Substitutions in a minibinder against universal stress protein MT1672

The target was universal stress protein/MT1672 from Jeotgalicoccus.

Target sequence: MYKSIFIATDASKNALRAVKEVIHLNCTDIHVTLVYVKDARATRDSILHDEESISHKEKVLNALQESIDFLEDNDIRYEVKLLHGEVHEVLIEKMNNGNYDVAIIGRTGKSILKDLMIGSVSKKMIKAANIPVLVVN

Starting minibinder sequence: SEEEYEKIIEEFENAKAPDGSVQIYLNDKGGVVVALDAESLSSKLVKELLQIAVQIHRAVKNGDSTVEELLERAEKIIEKYEEEASQ

Modelled complex:
Amino acid sequence: MYKSIFIATDASKNALRAVKEVIHLNCTDIHVTLVYVKDARATRDSILHDEESISHKEKVLNALQESIDFLEDNDIRYEVKLLHGEVHEVLIEKMNNGNYDVAIIGRTGKSILKDLMIGSVSKKMIKAANIPVLVVN
Amino acid sequence: SEEEYEKIIEEFENAKAPDGSVQIYLNDKGGVVVALDAESLSSKLVKELLQIAVQIHRAVKNGDSTVEELLERAEKIIEKYEEEASQ
């Protein structure tokens, strides 16, 4: 039986912790979908600068590089989805309608000062999920 | 709503470690939540918890009467972890 894994990633956060938990799954046929959502507010700010289209994609890909390297180093099949909109709404819609077996999300941010912000998105995903959710600290 | 989530969480909080390192519960959409501190847990335990969470989810979706039995198995897995961690 093959497993389709949804992983919500925040370029400013430790998506790597969530990705690393994939190796704990007993699976020979894991397929990971990494989903990054560009916040609507960040999009407004970036539109004021010419560098948005290339610089932001490069920044996101650089932030995801460690996660991608980990998946490749462990021979885990994956794809990356770069979306935009209201972060929790886009994540919830993709998670619940994508025919995934499990969602993996991070619980805490980069520092203790940002735990409250991360809790908001993760809390909304936990409440709305219609598939199993693994919440990693 | 948050009130609905809190009621669901309270109903299933029996499946958690006293030190808060692991918790498994149902939300009001039939989703199974496994919250864990990955730094303090063995990879074997994480795998067992996730496998049982998938089984519970499928049982809920199918209206299968085994959901309670699967929840009891999750509690036993957590208790086994607590016993191993305390030694």

All structures described here were computed models of the binder with its target, and every binding outcome was predicted from them rather than measured.

The binder substitution K29Y was predicted to destabilize the complex. Lys29, in a binder loop, had rested against target Ala128. With tyrosine there, the binder could not be placed reliably, so no new contacts could be assigned. A rigid aromatic ring may have suited this loop less well than a flexible lysine. The starting design remained the current lead.

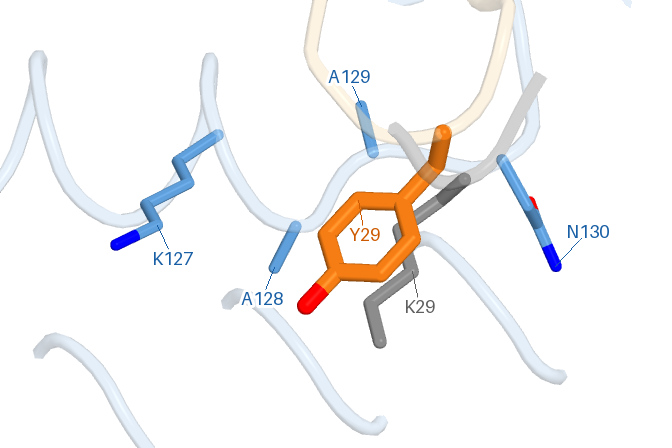
K29Y is shown near target Lys127, Ala128, Ala129 and Asn130, with the old side chain in gray, the new one in orange and target residues in blue. Each close-up shows one of several predicted models, with close polar atoms joined by dashes; some don't hold up in repeat predictions, and the text doesn't count them.

With V33I, computed binding went up sharply. Val33, on the binder's second strand, had contacted target Ile126, and isoleucine kept that contact while also reaching target Val133. Elsewhere, binder Val54 met target Met1, and binder His57 lost its hydrogen bond to the backbone of target Asn130. The extra carbon probably filled a hydrophobic space between the target's helix and strand more completely. This variant became the current lead.

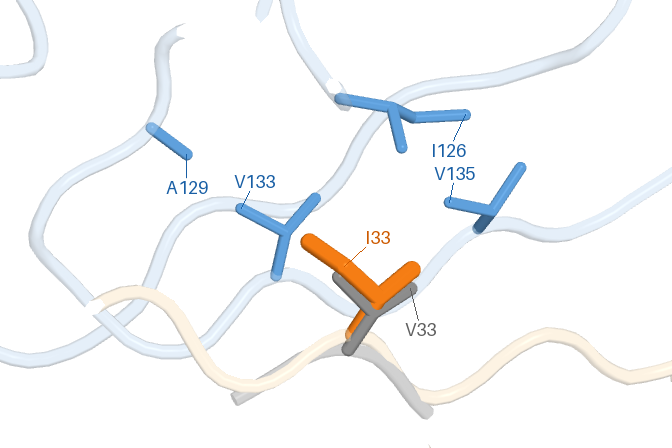
V33I is shown with target Ile126, Ala129, Val133 and Val135.

The variant L36V/S43H/K47R was predicted to stabilize the complex. On the binder's second strand, Val36 kept the leucine's contact with target Leu134 and its backbone pairing with Val135, and added a contact with Val136. In the second helix, His43 preserved the serine's interactions with target His24 and also hydrogen-bonded to Glu21. Binder Arg47 lay against target Asn26, as the lysine had, but further engaged Leu25 and the backbone of His24. Binder Val46 gained contact with target Leu134, while binder Val54 left target Met1. Longer hydrogen-bonding side chains may have tied the two helices together better, although no substitution was tested alone. All three were carried forward.

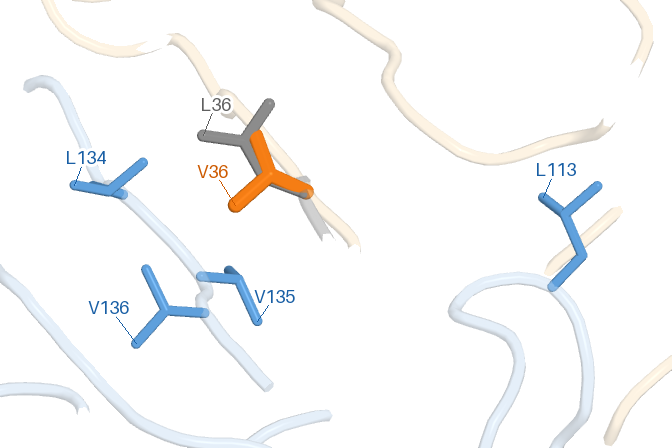
L36V is shown with target Leu113, Leu134, Val135 and Val136.

V46I left computed binding essentially unchanged. At this position in the binder's second helix, valine and isoleucine both lay against target Glu21 and Leu134. The added carbon found no new partner, which may explain why it did not repeat the gain at position 33. The current lead kept Val46.

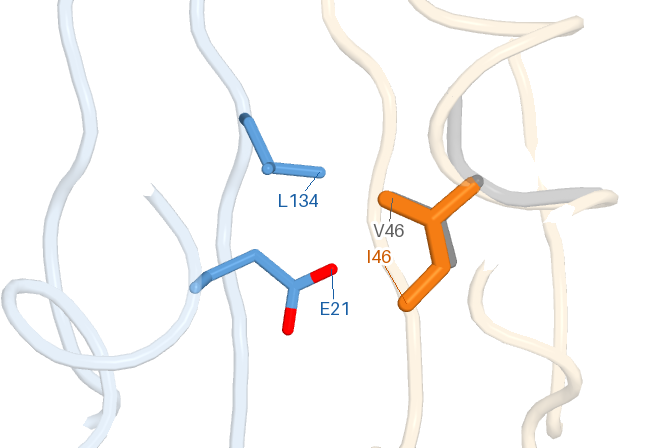
V46I is shown beside target Glu21 and Leu134.

For D28V/H43F/R58K, computed binding went down steeply. Binder His43 had hydrogen-bonded to target Glu21 and His24, whereas phenylalanine, whose ring cannot form such bonds, lay against Arg17 and Glu21. Binder Arg58 had bonded to the backbone of target Met1, which lysine only grazed, and Val28 lost the loop aspartate's faint contact with target Lys127. The binder shifted, bringing its Lys29 onto target Asn130 but parting its Arg47 from target His24 and Asn26 and its Leu50 from target Tyr2. Loss of polar anchors along the second helix was a plausible cause, and the variant was set aside.

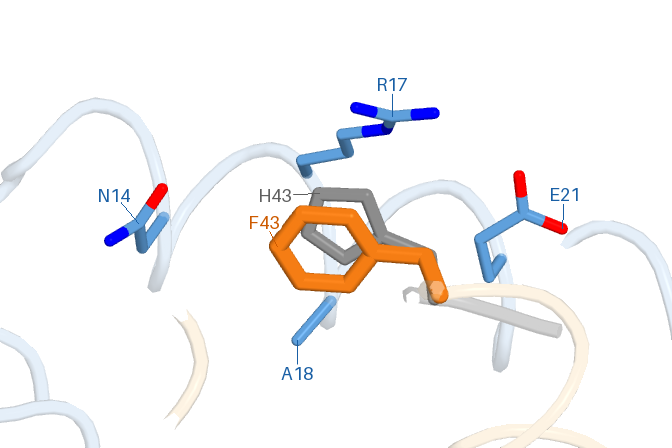
H43F is shown with target Asn14, Arg17, Ala18 and Glu21, with the earlier binder superposed on the new pose.

V22I/A35I/V54Y was predicted to neither stabilize nor destabilize the complex. Binder position 22, on the first strand, made no lasting contact in either form. Ile35 settled against target Val135, which alanine had only brushed. In the second helix, Val54 had contacted target Tyr2 and Pro132, while tyrosine contacted and hydrogen-bonded to Met1 and Tyr2. Binder Val32 and Leu50 gained interactions with target Pro132 and Tyr2, respectively, but binder His43 lost its bond to target Glu21 and binder Arg47 left target Leu25. Gains and losses may have cancelled, and the current lead was retained.

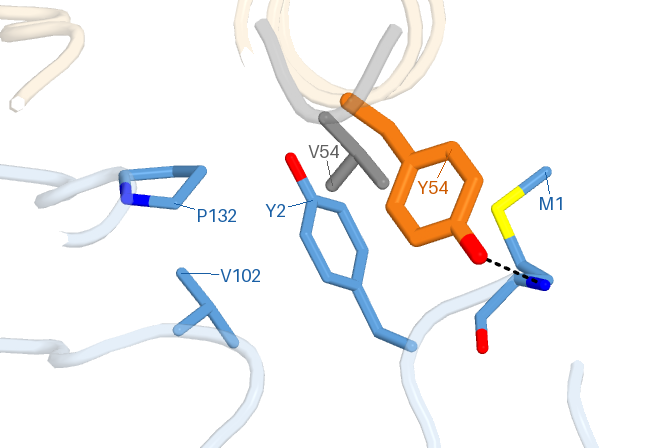
V54Y is shown with target Met1, Tyr2, Val102 and Pro132.

K29T lowered computed binding. The loop threonine formed hydrogen bonds to the backbone of target Lys127, Ala128 and Ala129, replacing the lysine's packing against Ala128. Polar groups must give up bonds to water to bond with each other, so the new bonds may not have repaid the lost packing. The substitution was not kept.

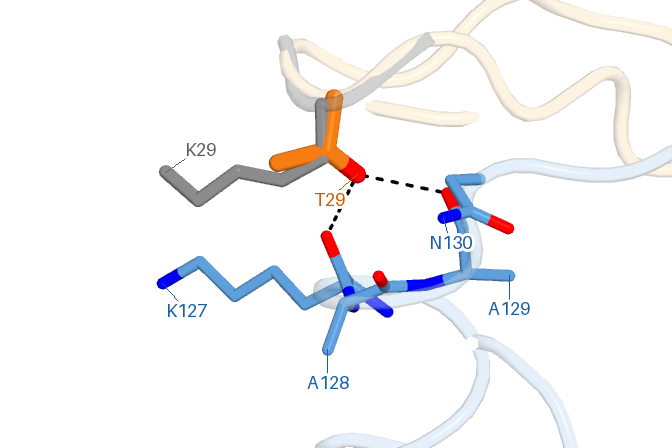
K29T is shown near target Lys127, Ala128, Ala129 and Asn130.

The combination E2Q/I33T/D37E was predicted to destabilize the complex strongly. Binder position 2, in the first helix, had no persistent target contact before or after, and loop position 37 merely traded a glancing contact with target Lys110 for one with Ser111 while staying near Asn137. Binder Thr33 still touched target Ile126 and Val133, so lost contacts did not explain the result. A polar hydroxyl between these hydrophobic residues was a likely liability, though its effect was not isolated. The current lead kept Ile33 and was otherwise unchanged too.

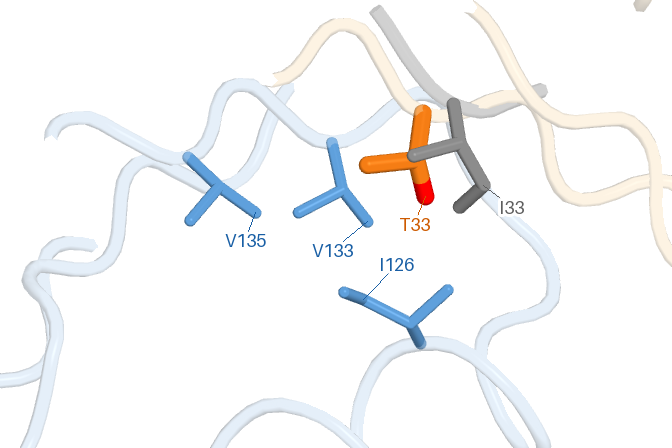
I33T is shown with target Ile126, Val133 and Val135.

With K29N, computed binding held about level. Asparagine preserved the lysine's packing against target Ala128 and added a hydrogen bond to its backbone, while binder Tyr5 gained contact with target Ile126. Of the replacements tried at position 29, only this one was seen to keep the Ala128 packing, which may be why it was tolerated. Lys29 stayed in the current lead.

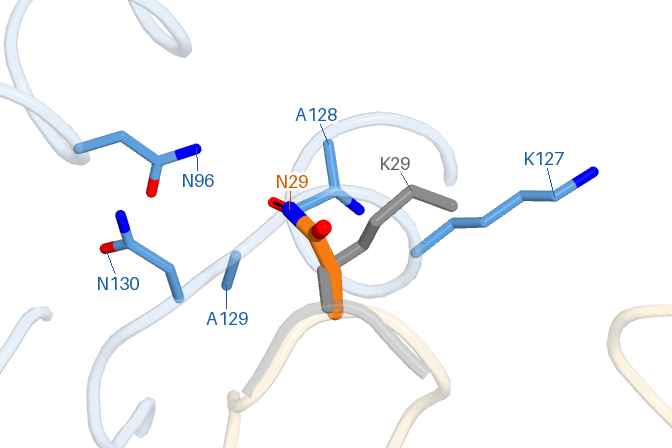
K29N is shown with target Asn96 and Lys127 through Asn130.

K16E/Q23E/Y25F made no appreciable difference to predicted stability. Binder positions 16, in a loop, and 23, on the first strand, had no consistent target partner in either design. Binder Phe25 lay against target Ile126 as tyrosine had, suggesting that the hydroxyl was dispensable. The binder moved somewhat, and its Phe12 and Glu13 met target Arg107 and Lys123, respectively. The variant was not adopted.

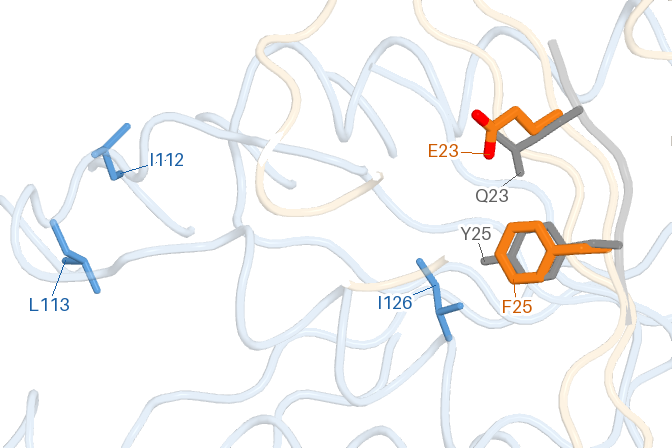
Y25F and Q23E are shown with target Ile112, Leu113 and Ile126.

Made alone, A35I left computed binding much as it was. Alanine, on the binder's second strand, had only skimmed target Ile112 and Val135, whereas isoleucine made fuller contact with Val135 and reached Arg107. There appeared to be room for a larger hydrophobic side chain but little reward for it, and the current lead stood.

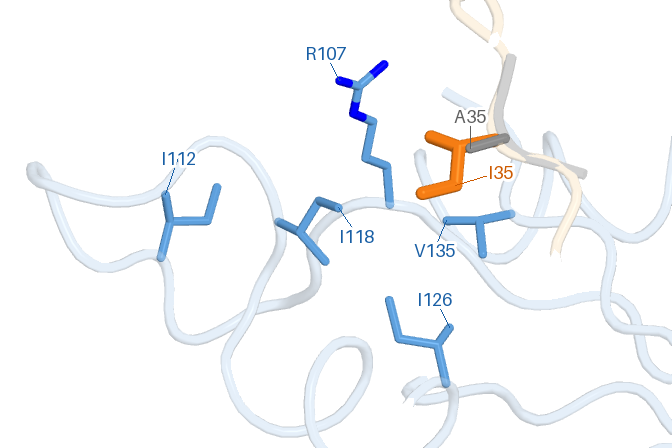
A35I is shown with target Arg107, Ile112, Ile118, Ile126 and Val135.

Y5R/D28L/V46S brought a large fall in computed binding. Serine gave up the contacts that binder Val46 had made with target Glu21 and Leu134. In the first helix, Arg5 grazed target Lys127 where tyrosine had grazed Ile118, and binder Leu28 lost the aspartate's slight contact with Lys127. The binder adopted a different pose. Removing a hydrophobic support from the second helix may have unseated it, although the other substitutions could have contributed. None was retained.

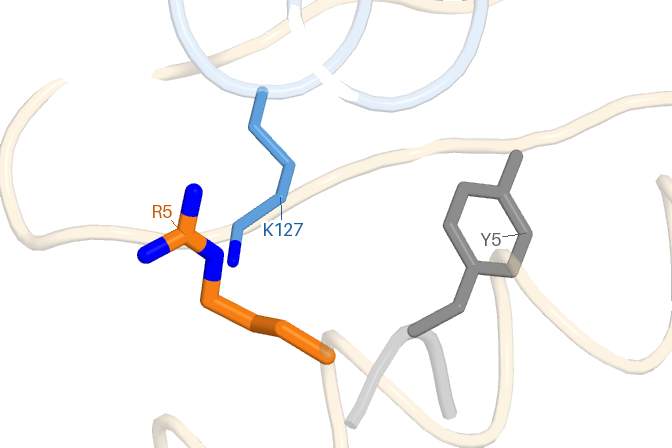
Y5R is shown near target Lys127, with the earlier binder superposed on the new pose.

For A17S/A35I/T66V, computed binding went up. Binder positions 17, in a loop, and 66, in the third helix, made no sustained target contact before or after, while Ile35 again firmed up the contact with target Val135. Binder Asp37 gained a salt bridge to target Arg107, and binder Val36 lost contact with target Val136. Because A35I alone had been neutral, the other substitutions presumably contributed indirectly, perhaps through the binder's fold, but the contacts did not show how. The variant became the current lead.

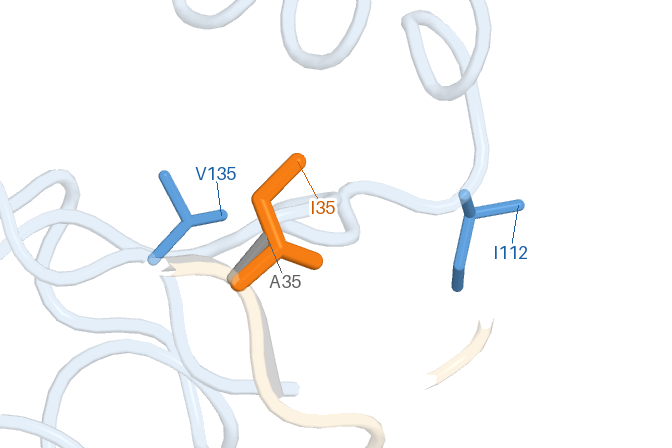
A35I is shown beside target Ile112 and Val135.

V32E/I33V/V46M was predicted to destabilize the complex severely. Binder Val32 had paired its backbone with target Ile131 and Val133, Ile33 had contacted target Ile126 and Val133, and Val46 had contacted target Glu21 and Leu134. No dependable arrangement of the new complex emerged. Reversing the favorable V33I substitution probably contributed, and a charge on the pairing strand or a longer side chain at position 46 may have added to the loss. The variant was discarded.

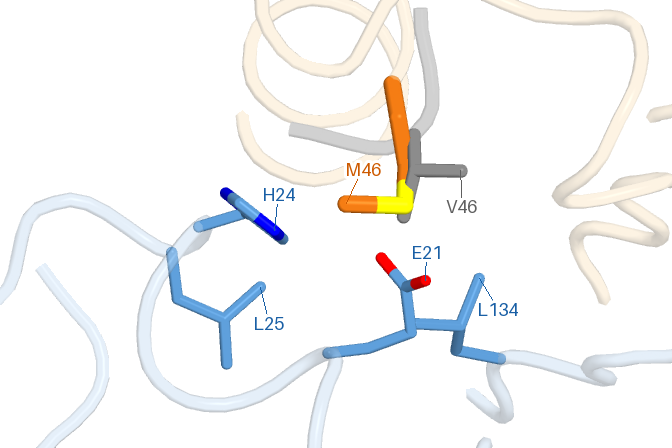
V46M is shown with target Glu21, His24, Leu25 and Leu134.

After P18K/V46I/H57Y, predicted stability was about the same. Binder loop position 18 remained without a regular partner, and Ile46 kept the valine's contacts. In the second helix, Tyr57 preserved the histidine's packing against target Ile131 and Pro132 but not its hydrogen bond to the Asn130 backbone. Binder Asp37 lost its salt bridge, while binder Val36 gained a backbone hydrogen bond to target Arg107 and contacts with Leu134 and Val136. These changes apparently balanced, and the current lead was kept.

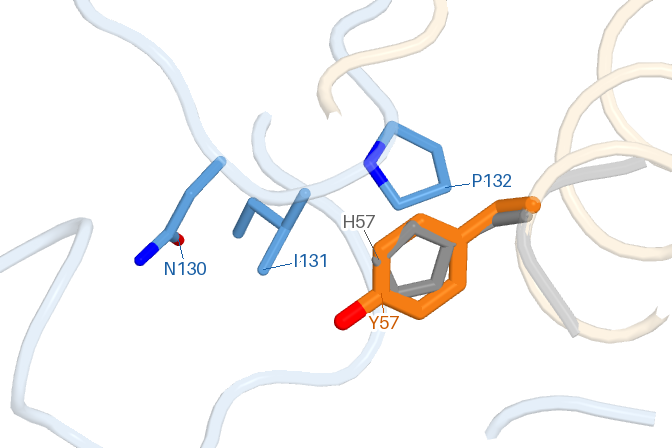
H57Y is shown with target Asn130, Ile131 and Pro132.

L41V/L50H/A53L sent computed binding far down. Leu50, in the binder's second helix, had nestled among target Tyr2, Leu25, Val102 and Leu134, but histidine reached only Tyr2 and Leu25. Loop residue Val41 lost the leucine's faint contact with target Glu21, and Leu53, like alanine, met the target only marginally. As the binder shifted, its His43 lost the bond to target Glu21 and its Val46 left Glu21 and Leu134. New interactions with target Val136 and Asn137, and a salt bridge from binder Glu39 to target Arg17, did not compensate. A polar ring probably fitted the hydrophobic pocket poorly, though it was not tested alone. The variant was dropped.

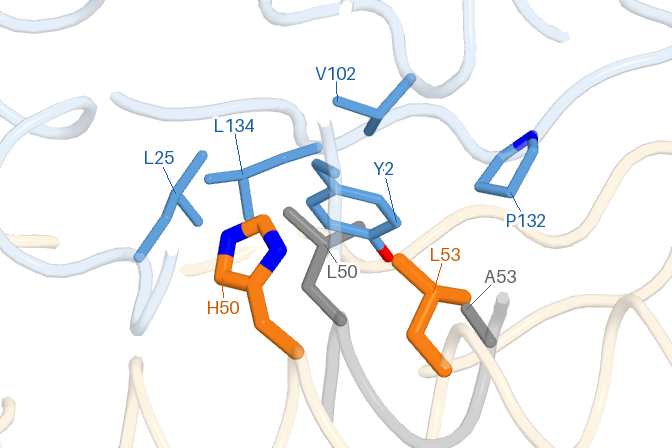
L50H and A53L are shown with target Tyr2, Leu25, Val102, Pro132 and Leu134.

The variant L50Q/A53K/H57T was predicted to destabilize the complex greatly. Along the binder's second helix, Leu50 had occupied the hydrophobic pocket, Ala53 had brushed target Pro132, and His57 had engaged target Asn130, Ile131 and Pro132. The new binder's placement was too uncertain to assign contacts. Polar and charged replacements plausibly disrupted this largely nonpolar packing surface, but their effects could not be separated. The current lead was unchanged.

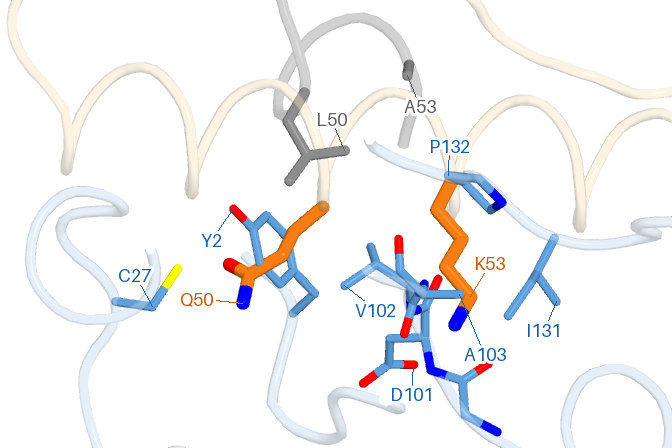
L50Q and A53K are shown near target Tyr2, Val102, Ile131, Pro132 and their neighbors, with the variant superposed on the earlier design's pose.

The best design overall carried A17S/V33I/A35I/L36V/S43H/K47R/T66V. Its computed binding was far above that of the starting design, and its interface was modeled with confidence.

Final minibinder sequence: SEEEYEKIIEEFENAKSPDGSVQIYLNDKGGVIVIVDAESLSHKLVRELLQIAVQIHRAVKNGDSVVEELLERAEKIIEKYEEEASQ

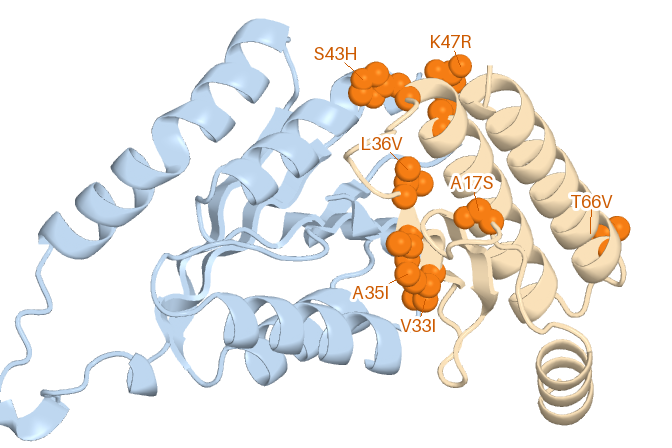
The whole final complex is shown with the target in pale blue, the binder in pale orange and the side chains that differ from the start as orange spheres.

Taken together, the predictions favored a binder that paired the backbone of its residues 31 to 36 with target Ala129, Ile131, Val133 and Val135 and laid a helix alongside. The clearest side-chain preference was for isoleucine at binder position 33, against target Ile126 and Val133. On the helix, the favored designs placed leucine at position 50 in the pocket of target Tyr2, Leu25, Val102 and Leu134, valine or isoleucine at 46 against Leu134, and a histidine or tyrosine ring at 57 against Ile131 and Pro132. Around this core, binder His43, Arg47 and Arg58 hydrogen-bonded to target Glu21, His24 and Met1, respectively, and binder Asp37 paired with target Arg107, although the evidence for these came from combined substitutions. At binder position 29, lysine or asparagine was preferred to tyrosine or threonine. The predictions argued against variants that put polar side chains at binder positions 32, 33, 46 or 50 or stripped hydrogen bonds from both ends of the helix. Extra contacts alone were no assurance of better computed binding.